Interviewer: A proline sits in a loop between helices at the heart of this site, on the dimerisation domain-containing protein of a rosid plant O-methyltransferase.

The target reads: MGSDQLEVIVDLKRPKQEESFCYAVQLLSTNILIKSLQATIELGIFDIIAKAGEGAKLSALEIVAQLPTNNLDAVVMVDRILRMLAGHSVLTCSVVADNQRVYSHNNVSKCFVTHEDGVSLGSLISLLDDKVYSDSWGRKCGWRHV

The starting antibody Fv reads: VH: QVQLVQSGAEVKKPGESVKVSCKASGYIFIYANTHWVRQAPGQGLEWMGWIRPKKGKTQYNEKFKGRVTITADKSTSTAYMELSSLRSEDTAVYYCARMNHLSGYWGQGTTVTVSS VL: DIQMTQSPSSLSASVGDRVTITCKASQNIDKGLAWYQQKPGKAPKLLISSATLLQSGVPSRFSGSGSGTDFTLTISSLQPEDFATYFCQQLRDYPWTFGQGTKVEIK

A model of the two together, with the target as the first chain:
């Protein structure tokens, strides 16, 4: 092992701060993904796509038309969320005529569809989110309050 | 084939209450808000409030605060609007609707007449 | 509350006429405006959402324009079935509010 290899090894160890930064960014990205998944489940989007039929492909506009939103930017927001999920293979995104994005189920997203008995992975996440969300009426820092 | 079917016409006296039902079909009831809107004879439309049936969250027009109660039964996909302490100016057709800034599906309307 | 002012309150027109109805919001509502058609004894029917988006099954002679505070519904060639009352609705802020209506009558 020459000194050049030792210097290469030392150089690789020196980028540990850059590796830590990349890992920190990955943790932040994971949090964004989980929040995006939680929002999609809470809005019922996976169930909406399932109700449209096997193999259904819906645009964000078609989905938002069915949602209880008063946010005029909701189509852009939902499209961004679903594109994020599709980028992580949680959902399928395809492009149809006029470069329109449409979304459909894959094997992962089907796991979040509500079963006949009302139980799903979405039900579990919604239960956990209820405790946090019910405290969200006021607070951005520290404990969330109603 | 979104449908909202409302209960029949009602005749009431001042001071009484009325409860109108709205049965939804053709969509997933718990993932949408059900709105209530009324229209007095020869008048415009007036938004009363909404319910999101999943958790029972509501919002009301301040004009009706304390007199209107909106509820839902998830098992029958039915929303209800109850208006108390009725006055003659509450005579109107009452509509339920599934609507937002992109869509609007309305029930057939329920005529409520308040007369002494 | 956001006030919606429609103009005119009523109009008389002949089949084939171009009809224009305006709606003014008391404050900026971006594109948070819908146009409804209502015939006597019937529930309102959505024609245009988001100021300009024509609803499925609505004839192409109907169009909407505007953003902010000033909005227009246009019927390019009036047909016999278009005699009705037309309402705008703002969906920007609660309480949601409606214009007072424009009655379109046959001349």
């Amino acid at each position: 092992m020459g000194s050049d290899q030792l210097e290469v090894i030392v150089d690789l160890k020196r980028p540990k701060q850059e590796e830590s930064f990349c890992y920190a960014v990955q943790l932040l990205s994971t949090n964004i993904l989980i929040k995006s998944l939680q929002a999609t489940i809470e809005l019922g989007i996976f169930d909406i796509i399932a109700k449209a039929g096997e193999g259904a492909k819906l645009s964000a506009l078609e989905i938002v038309a069915q949602l209880p939103t008063n946010n005029l930017d909701a189509v852009v927001m939902v499209d961004r969320i679903l594109r994020m999920l599709a980028g992580h293979s949680v959902l399928t995104c395809s492009v149809v005529a006029d470069n329109q994005r449409v979304y459909s189920h894959n094997n992962v997203s089907k796991c979040f569809v509500t079963h006949e008995d009302g139980v799903s992975l979405g039900s579990l996440i919604s239960l956990l989110d209820d405790k946090v969300y019910s405290d969200s009426w006021g607070r951005k820092c520290g404990w969330r309050h109603v | 084939q979104v449908q909202l079917v409302q209960s029949g016409a009602e005749v009431k006296k001042p001071g009484e209450s009325v409860k109108v039902s709205c049965k939804a079909s053709g969509y997933i009831f718990i993932y949408a808000n059900t709105h209530w809107v009324r229209q007095a004879p020869g008048q415009g439309l007036e938004w009363m409030g909404w319910i999101r049936p999943k958790k029972g969250k509501t919002q009301y027009n301040e004009k009706f605060k304390g007199r209107v109660t909106i509820t839902a039964d998830k098992s029958t996909s039915t929303a209800y609007m109850e208006l108390s302490s009725l006055r003659s100016e509450d005579t109107a057709v009452y509509y339920c609707a599934r609507m937002n800034h992109l869509s609007g599906y309305w029930g057939q309307g329920t005529t409520v007449t308040v007369s002494s | 509350d956001i006030q919606m002012t429609q103009s005119p309150s009523s109009l008389s027109a002949s089949v084939g006429d171009r009809v224009t109805i305006t709606c003014k919001a008391s404050q900026n509502i971006d594109k948070g405006l819908a146009w409804y058609q209502q015939k006597p004894g019937k529930a309102p029917k959505l024609l245009i959402s988001s100021a300009t988006l024509l609803q499925s099954g609505v004839p192409s002679r109907f169009s909407g324009s505007g953003s902010g505070t000033d909005f227009t519904l246009t019927i390019s060639s009036l047909q016999p079935e278009d005699f009705a009352t037309y309402f705008c609705q703002q969906l920007r802020d609660y309480p949601w509010t409606f214009g007072q209506g424009t009655k379109v009558e046959i001349k």

How should we interpret its variants?

Designer: The structures are modelled, so every effect on binding is a prediction, not a measurement. Numbering is sequential along each chain. Antibody residues are marked HC (heavy) or LC (light), and unmarked residues are the target's. The template is the best design so far.

Interviewer: What is expected of HC N33D with HC R52Y?

Designer: Likely improved binding, making this the template. Both positions, in CDR-H1 and CDR-H2, still rest against that proline, Pro68, and HC Asp33 adds a salt bridge to Arg144. Adding an acid and removing a positive charge plausibly suits that arginine, though neither mutation is tested alone.

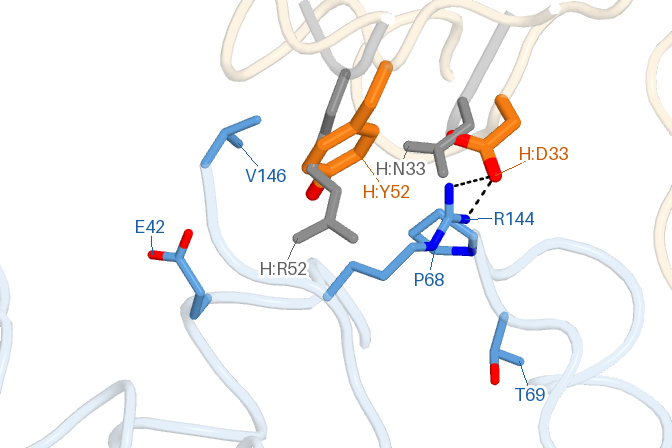
HC R52Y and N33D near Pro68 and Arg144, with old side chains gray, new ones orange and target residues blue. Here and below, any dashes link polar atoms that lie close in one sampled model; the description keeps to bonds found in a majority of the models.

Interviewer: Do HC I28F, HC A32L and LC Y94F improve recognition?

Designer: No, predicted recognition worsens sharply, and no reliable pose emerges. In the template, HC Ile28 lies against Asp47 and Lys51, while HC Ala32 grazes Gln66. Larger side chains may crowd CDR-H1, but the cause is unresolved.

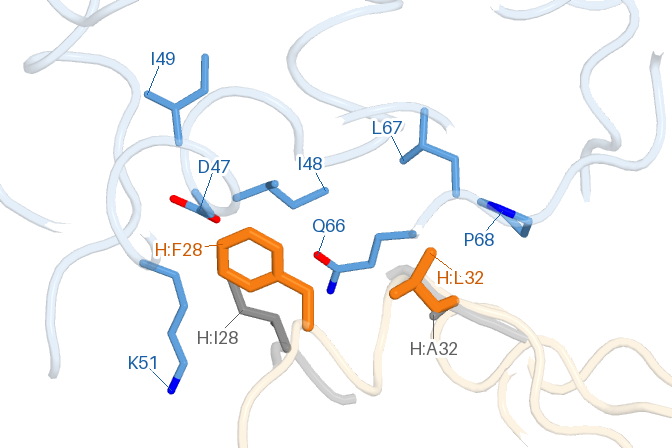
HC I28F and A32L laid onto the template's pose, near Asp47, Lys51 and Gln66.

Interviewer: Does binding rise with HC Y31F, HC Y52F and LC Y94F?

Designer: No, it is predicted to fall steeply, again without a dependable pose. Each mutation removes a hydroxyl. HC Tyr31 is a natural suspect, since it hydrogen-bonds to Asp47 in the template.

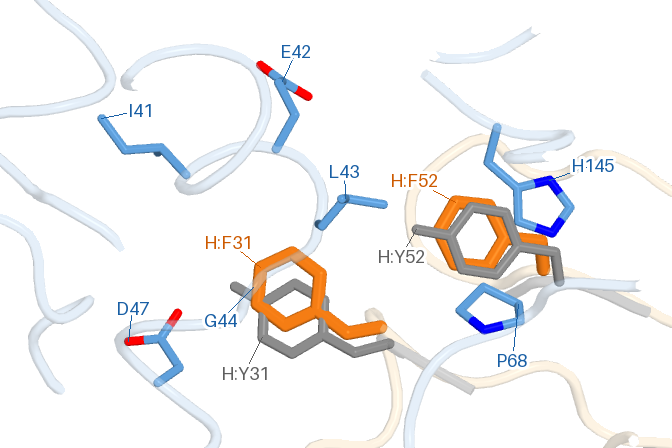
HC Y31F and Y52F near Leu43, Asp47 and Pro68.

Interviewer: Do HC A32S, HC H101V and LC W96F make a stronger or weaker candidate?

Designer: Stronger, by prediction, and all are carried forward. HC Ser32 gains a hydrogen bond to the Gln66 backbone. In CDR-H3, HC Val101 trades histidine's bond to the Asn71 backbone for one from its own backbone to Asn70, and nestles against Asn70 and Leu72. LC Phe96 remains marginal. HC Asn100 also gains a bond to the Thr69 backbone, so the loops may fit more closely, but the credit cannot be divided.

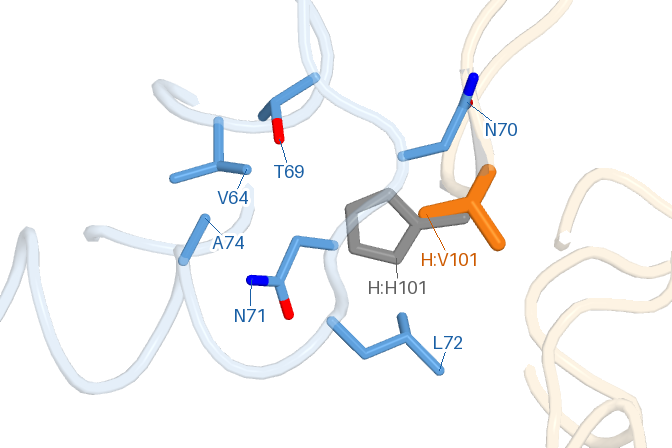
HC H101V beside Asn70, Asn71 and Leu72.

Interviewer: Briefly, HC Y31F alone and binding?

Designer: It impairs predicted binding. The ring still covers Leu43, Gly44 and Asp47, but the Asp47 hydrogen bond and Ile48 contact vanish. The hydroxyl apparently matters as a donor to that carboxylate.

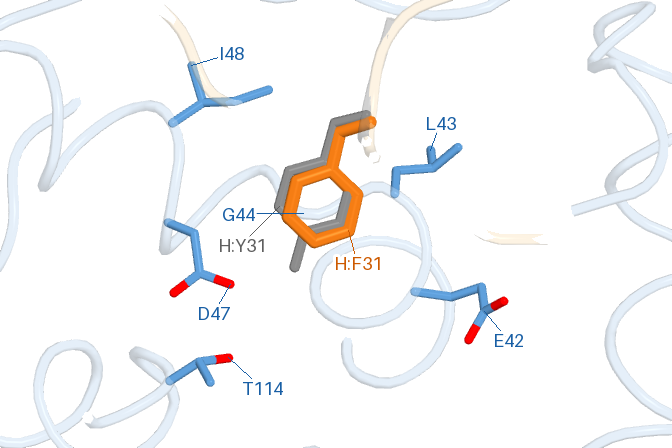
HC Y31F near Leu43, Gly44, Asp47 and Ile48.

Interviewer: Is binding better after HC L102F, or not?

Designer: Better, the prediction says, and this becomes the template. Leucine touches Val64, Ala65 and Leu72, whereas phenylalanine also reaches Leu61 and Val75. The larger ring probably fills this hydrophobic patch more completely. Nearby, LC Lys31 replaces LC Ser50 against Leu72.

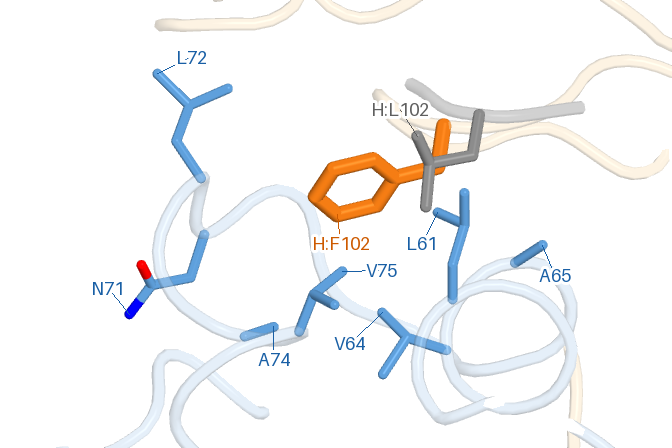
HC L102F among Leu61, Val64, Ala65, Leu72 and Val75.

Interviewer: What is the outlook for HC Y27L with HC K55Y?

Designer: Likely much impaired against the template. HC Leu27 settles against Gln66, while HC Arg98 loses its contact there. HC Tyr55 offers Glu42 a hydrogen bond in place of lysine's salt bridge, possibly a poor exchange beside an acid.

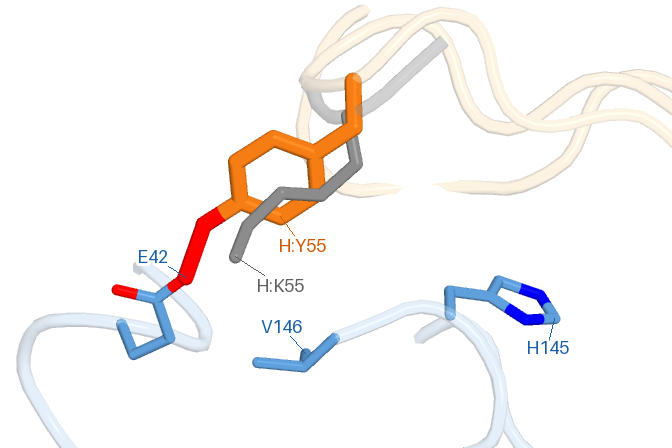
HC K55Y beside Glu42.

Interviewer: Do HC Y27N, HC F102Y and LC K31D improve recognition?

Designer: No, modelled recognition is far worse. HC Asn27 stays peripheral. HC Tyr102 bonds to the Leu72 backbone but no longer packs against that residue, and LC Asp31 largely lets go of it too. Polar groups may be unwelcome around this greasy patch.

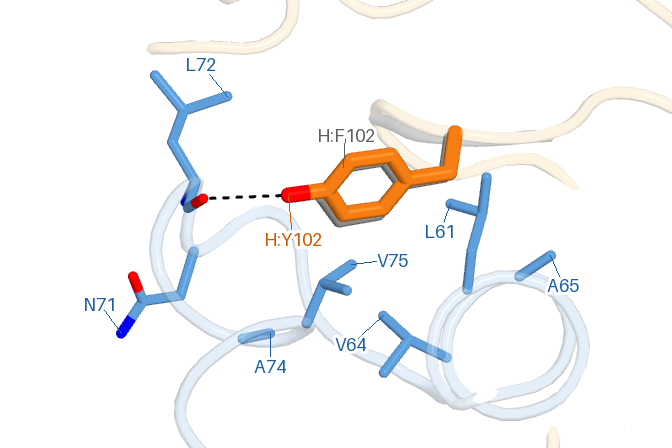
HC F102Y near Leu61, Val64, Leu72 and Val75.

Interviewer: Does binding rise with HC K54Y, LC G32E and LC Y94R?

Designer: No, the predicted drop is large. LC Glu32 gains Leu72 contact and a salt bridge to Arg144, while LC Arg94 makes no lasting contact. HC Tyr54 forfeits lysine's salt bridge to Glu42 and hydrogen bond to its backbone. A new charge pair does not guarantee a net gain.

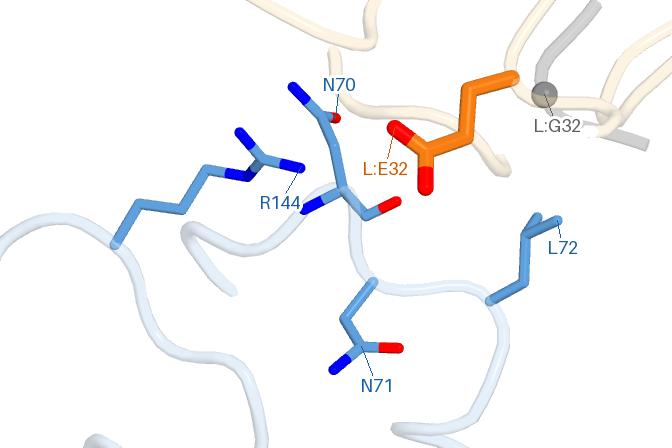
LC G32E near Leu72 and Arg144.

Interviewer: Stronger or weaker with HC Y27F, HC K54H and LC L91G?

Designer: Weaker, the prediction suggests. HC His54 keeps the bond to the Glu42 backbone but, being mostly neutral, lacks the salt bridge. LC Gly91 has no side chain to lay against Asn70, and HC Phe27 remains marginal. Either lost contact could contribute.

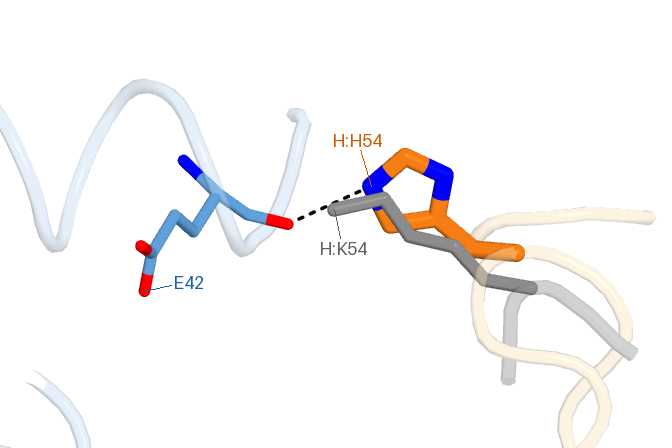
HC K54H beside Glu42.

Interviewer: HC S32H and binding?

Designer: It severely impairs predicted binding. Histidine keeps the bond to the Gln66 backbone and adds packing there, yet HC Arg98 loses Gln66 and HC Tyr31 loses Ile48. The ring may displace its neighbours, suggesting this position needs something small.

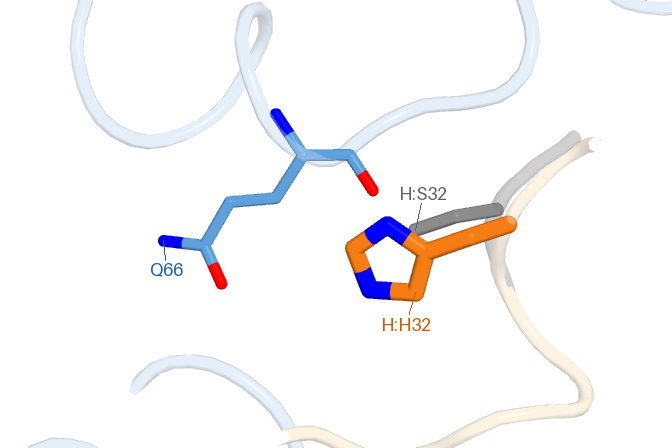
HC S32H beside Gln66.

Interviewer: Is binding better with HC Y52F, HC K57I and HC S103A?

Designer: No, it is predicted to be far worse, with no trustworthy pose. In the template, HC Tyr52 meets Pro68, HC Lys57 skims His145, and HC Ser103 hydrogen-bonds to the Ala65 backbone. Alanine's side chain cannot make that bond, but the culprit is uncertain.

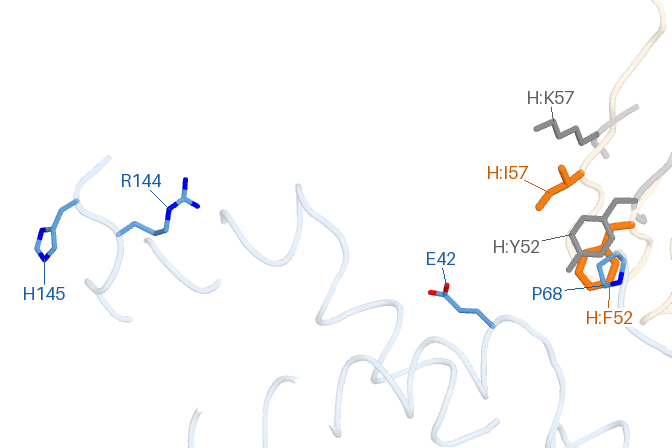
HC Y52F and K57I near Pro68 and His145.

Interviewer: What is expected of HC S32T, LC K31A and LC L91P?

Designer: Likely a large impairment. HC Thr32 preserves the Gln66 bond, but LC Ala31 and LC Pro91 only brush Leu72 and Asn70, respectively, and HC Val101 loses its backbone bond to Asn70. The light chain may normally help brace this loop.

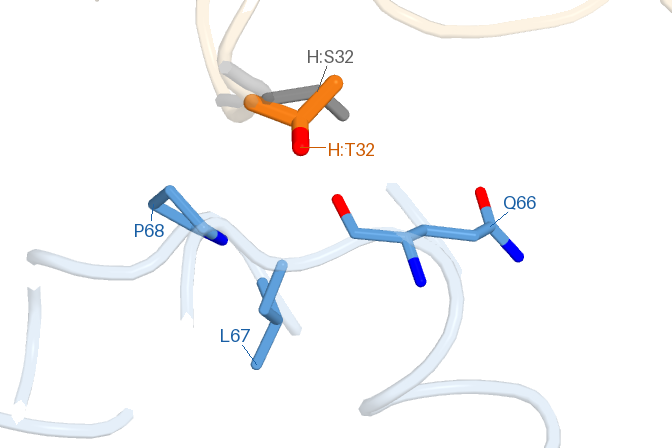
HC S32T near Gln66, Leu67 and Pro68.

Interviewer: Do HC Y27F, HC K54Y and LC L53T improve recognition?

Designer: No, computed recognition worsens. HC Phe27 changes little, and LC Thr53 loses a faint touch on Leu61. The clearest loss is again the hold of HC Lys54 on Glu42, which neutral tyrosine does not reproduce.

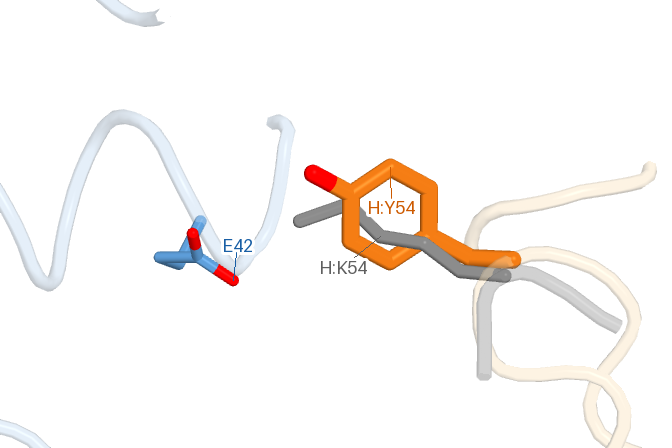
HC K54Y beside Glu42.

Interviewer: Does binding rise with HC Y31W, HC K57Q and LC Y94R?

Designer: No, it is expected to fall. HC Trp31 leans toward Glu42 and abandons Asp47 and Ile48, while HC Lys54 and HC Lys55 lose their salt bridges to Glu42. The bulky indole may disturb both acidic anchors. HC Gln57 and LC Arg94 contribute little contact.

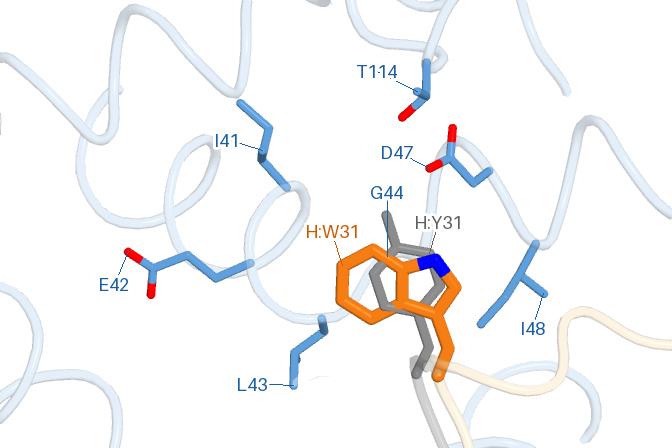
HC Y31W near Glu42, Leu43, Gly44 and Asp47.

Interviewer: Stronger or weaker with HC K57W and LC L91F?

Designer: Neither. It is predicted to be about equivalent, so the template stays. HC Trp57 gives up only a glancing contact with His145, and LC Phe91 sits against Asn70 as leucine does. Extra bulk seems tolerated but unrewarded.

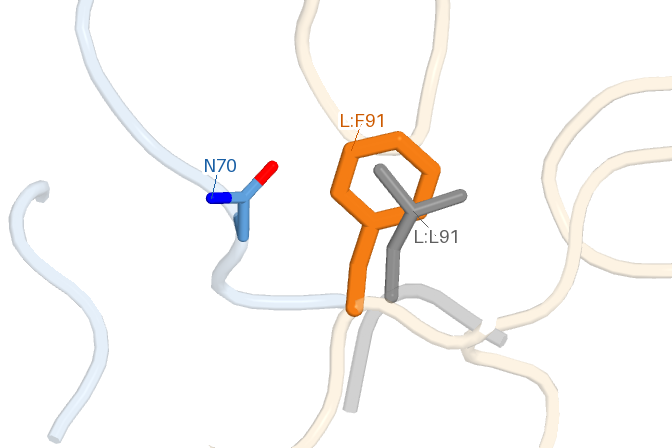
LC L91F beside Asn70.

Interviewer: HC S103T with LC S50Y, and binding?

Designer: They impair it, by prediction. HC Thr103 touches Ala65 but loses the bond to its backbone. LC Tyr50 lies against Leu72 and bonds to its backbone, while HC Phe102 and LC Lys31 lose that residue. The tyrosine may merely compete with existing partners.

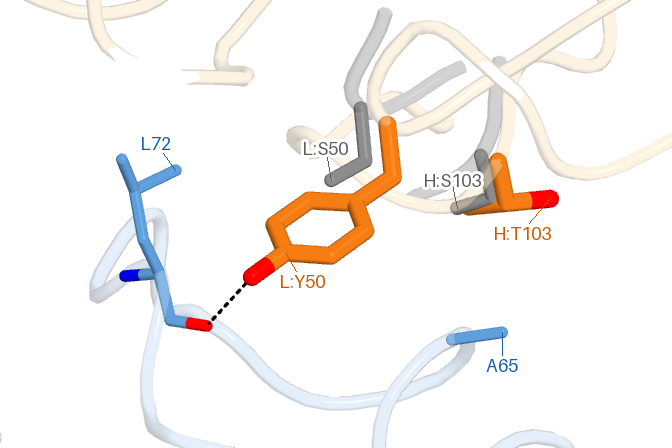
HC S103T and LC S50Y near Ala65 and Leu72.

Interviewer: Which design is best overall?

Designer: The one carrying HC A32S, N33D, R52Y, H101V and L102F with LC W96F. Its modelled interface is confident, and its predicted binding is far better than the start's.

Its sequence is: VH: QVQLVQSGAEVKKPGESVKVSCKASGYIFIYSDTHWVRQAPGQGLEWMGWIYPKKGKTQYNEKFKGRVTITADKSTSTAYMELSSLRSEDTAVYYCARMNVFSGYWGQGTTVTVSS VL: DIQMTQSPSSLSASVGDRVTITCKASQNIDKGLAWYQQKPGKAPKLLISSATLLQSGVPSRFSGSGSGTDFTLTISSLQPEDFATYFCQQLRDYPFTFGQGTKVEIK

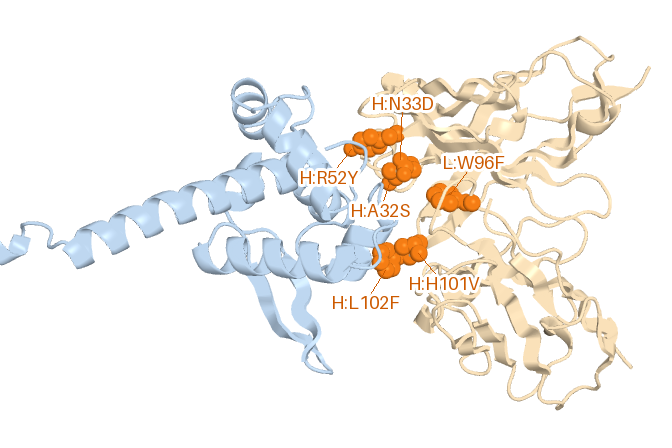
The final complex, with the target pale blue, the binder pale orange and side chains that differ from the start as orange spheres.

Interviewer: What does this target want from a binder?

Designer: The predictions favor a hydrophobic aromatic, HC Phe102, in the patch from Leu61 to Val75, and a hydroxyl-bearing HC Tyr31 at Asp47. Single mutations support both, as they do a small HC Ser32 beside Gln66.

On less direct evidence, they favor complementary charges, with HC Lys54 and HC Lys55 at Glu42 and HC Asp33 at Arg144. HC Tyr52 covers Pro68, while HC Asn100 and HC Ser103 supply compact polar groups to the target's backbone. HC Val101, LC Lys31 and LC Leu91 flank Asn70 and Leu72.

They disfavor bulk at HC position 32, removing the charges facing Glu42, adding polar groups around the hydrophobic patch, and gaining contacts at the expense of established ones.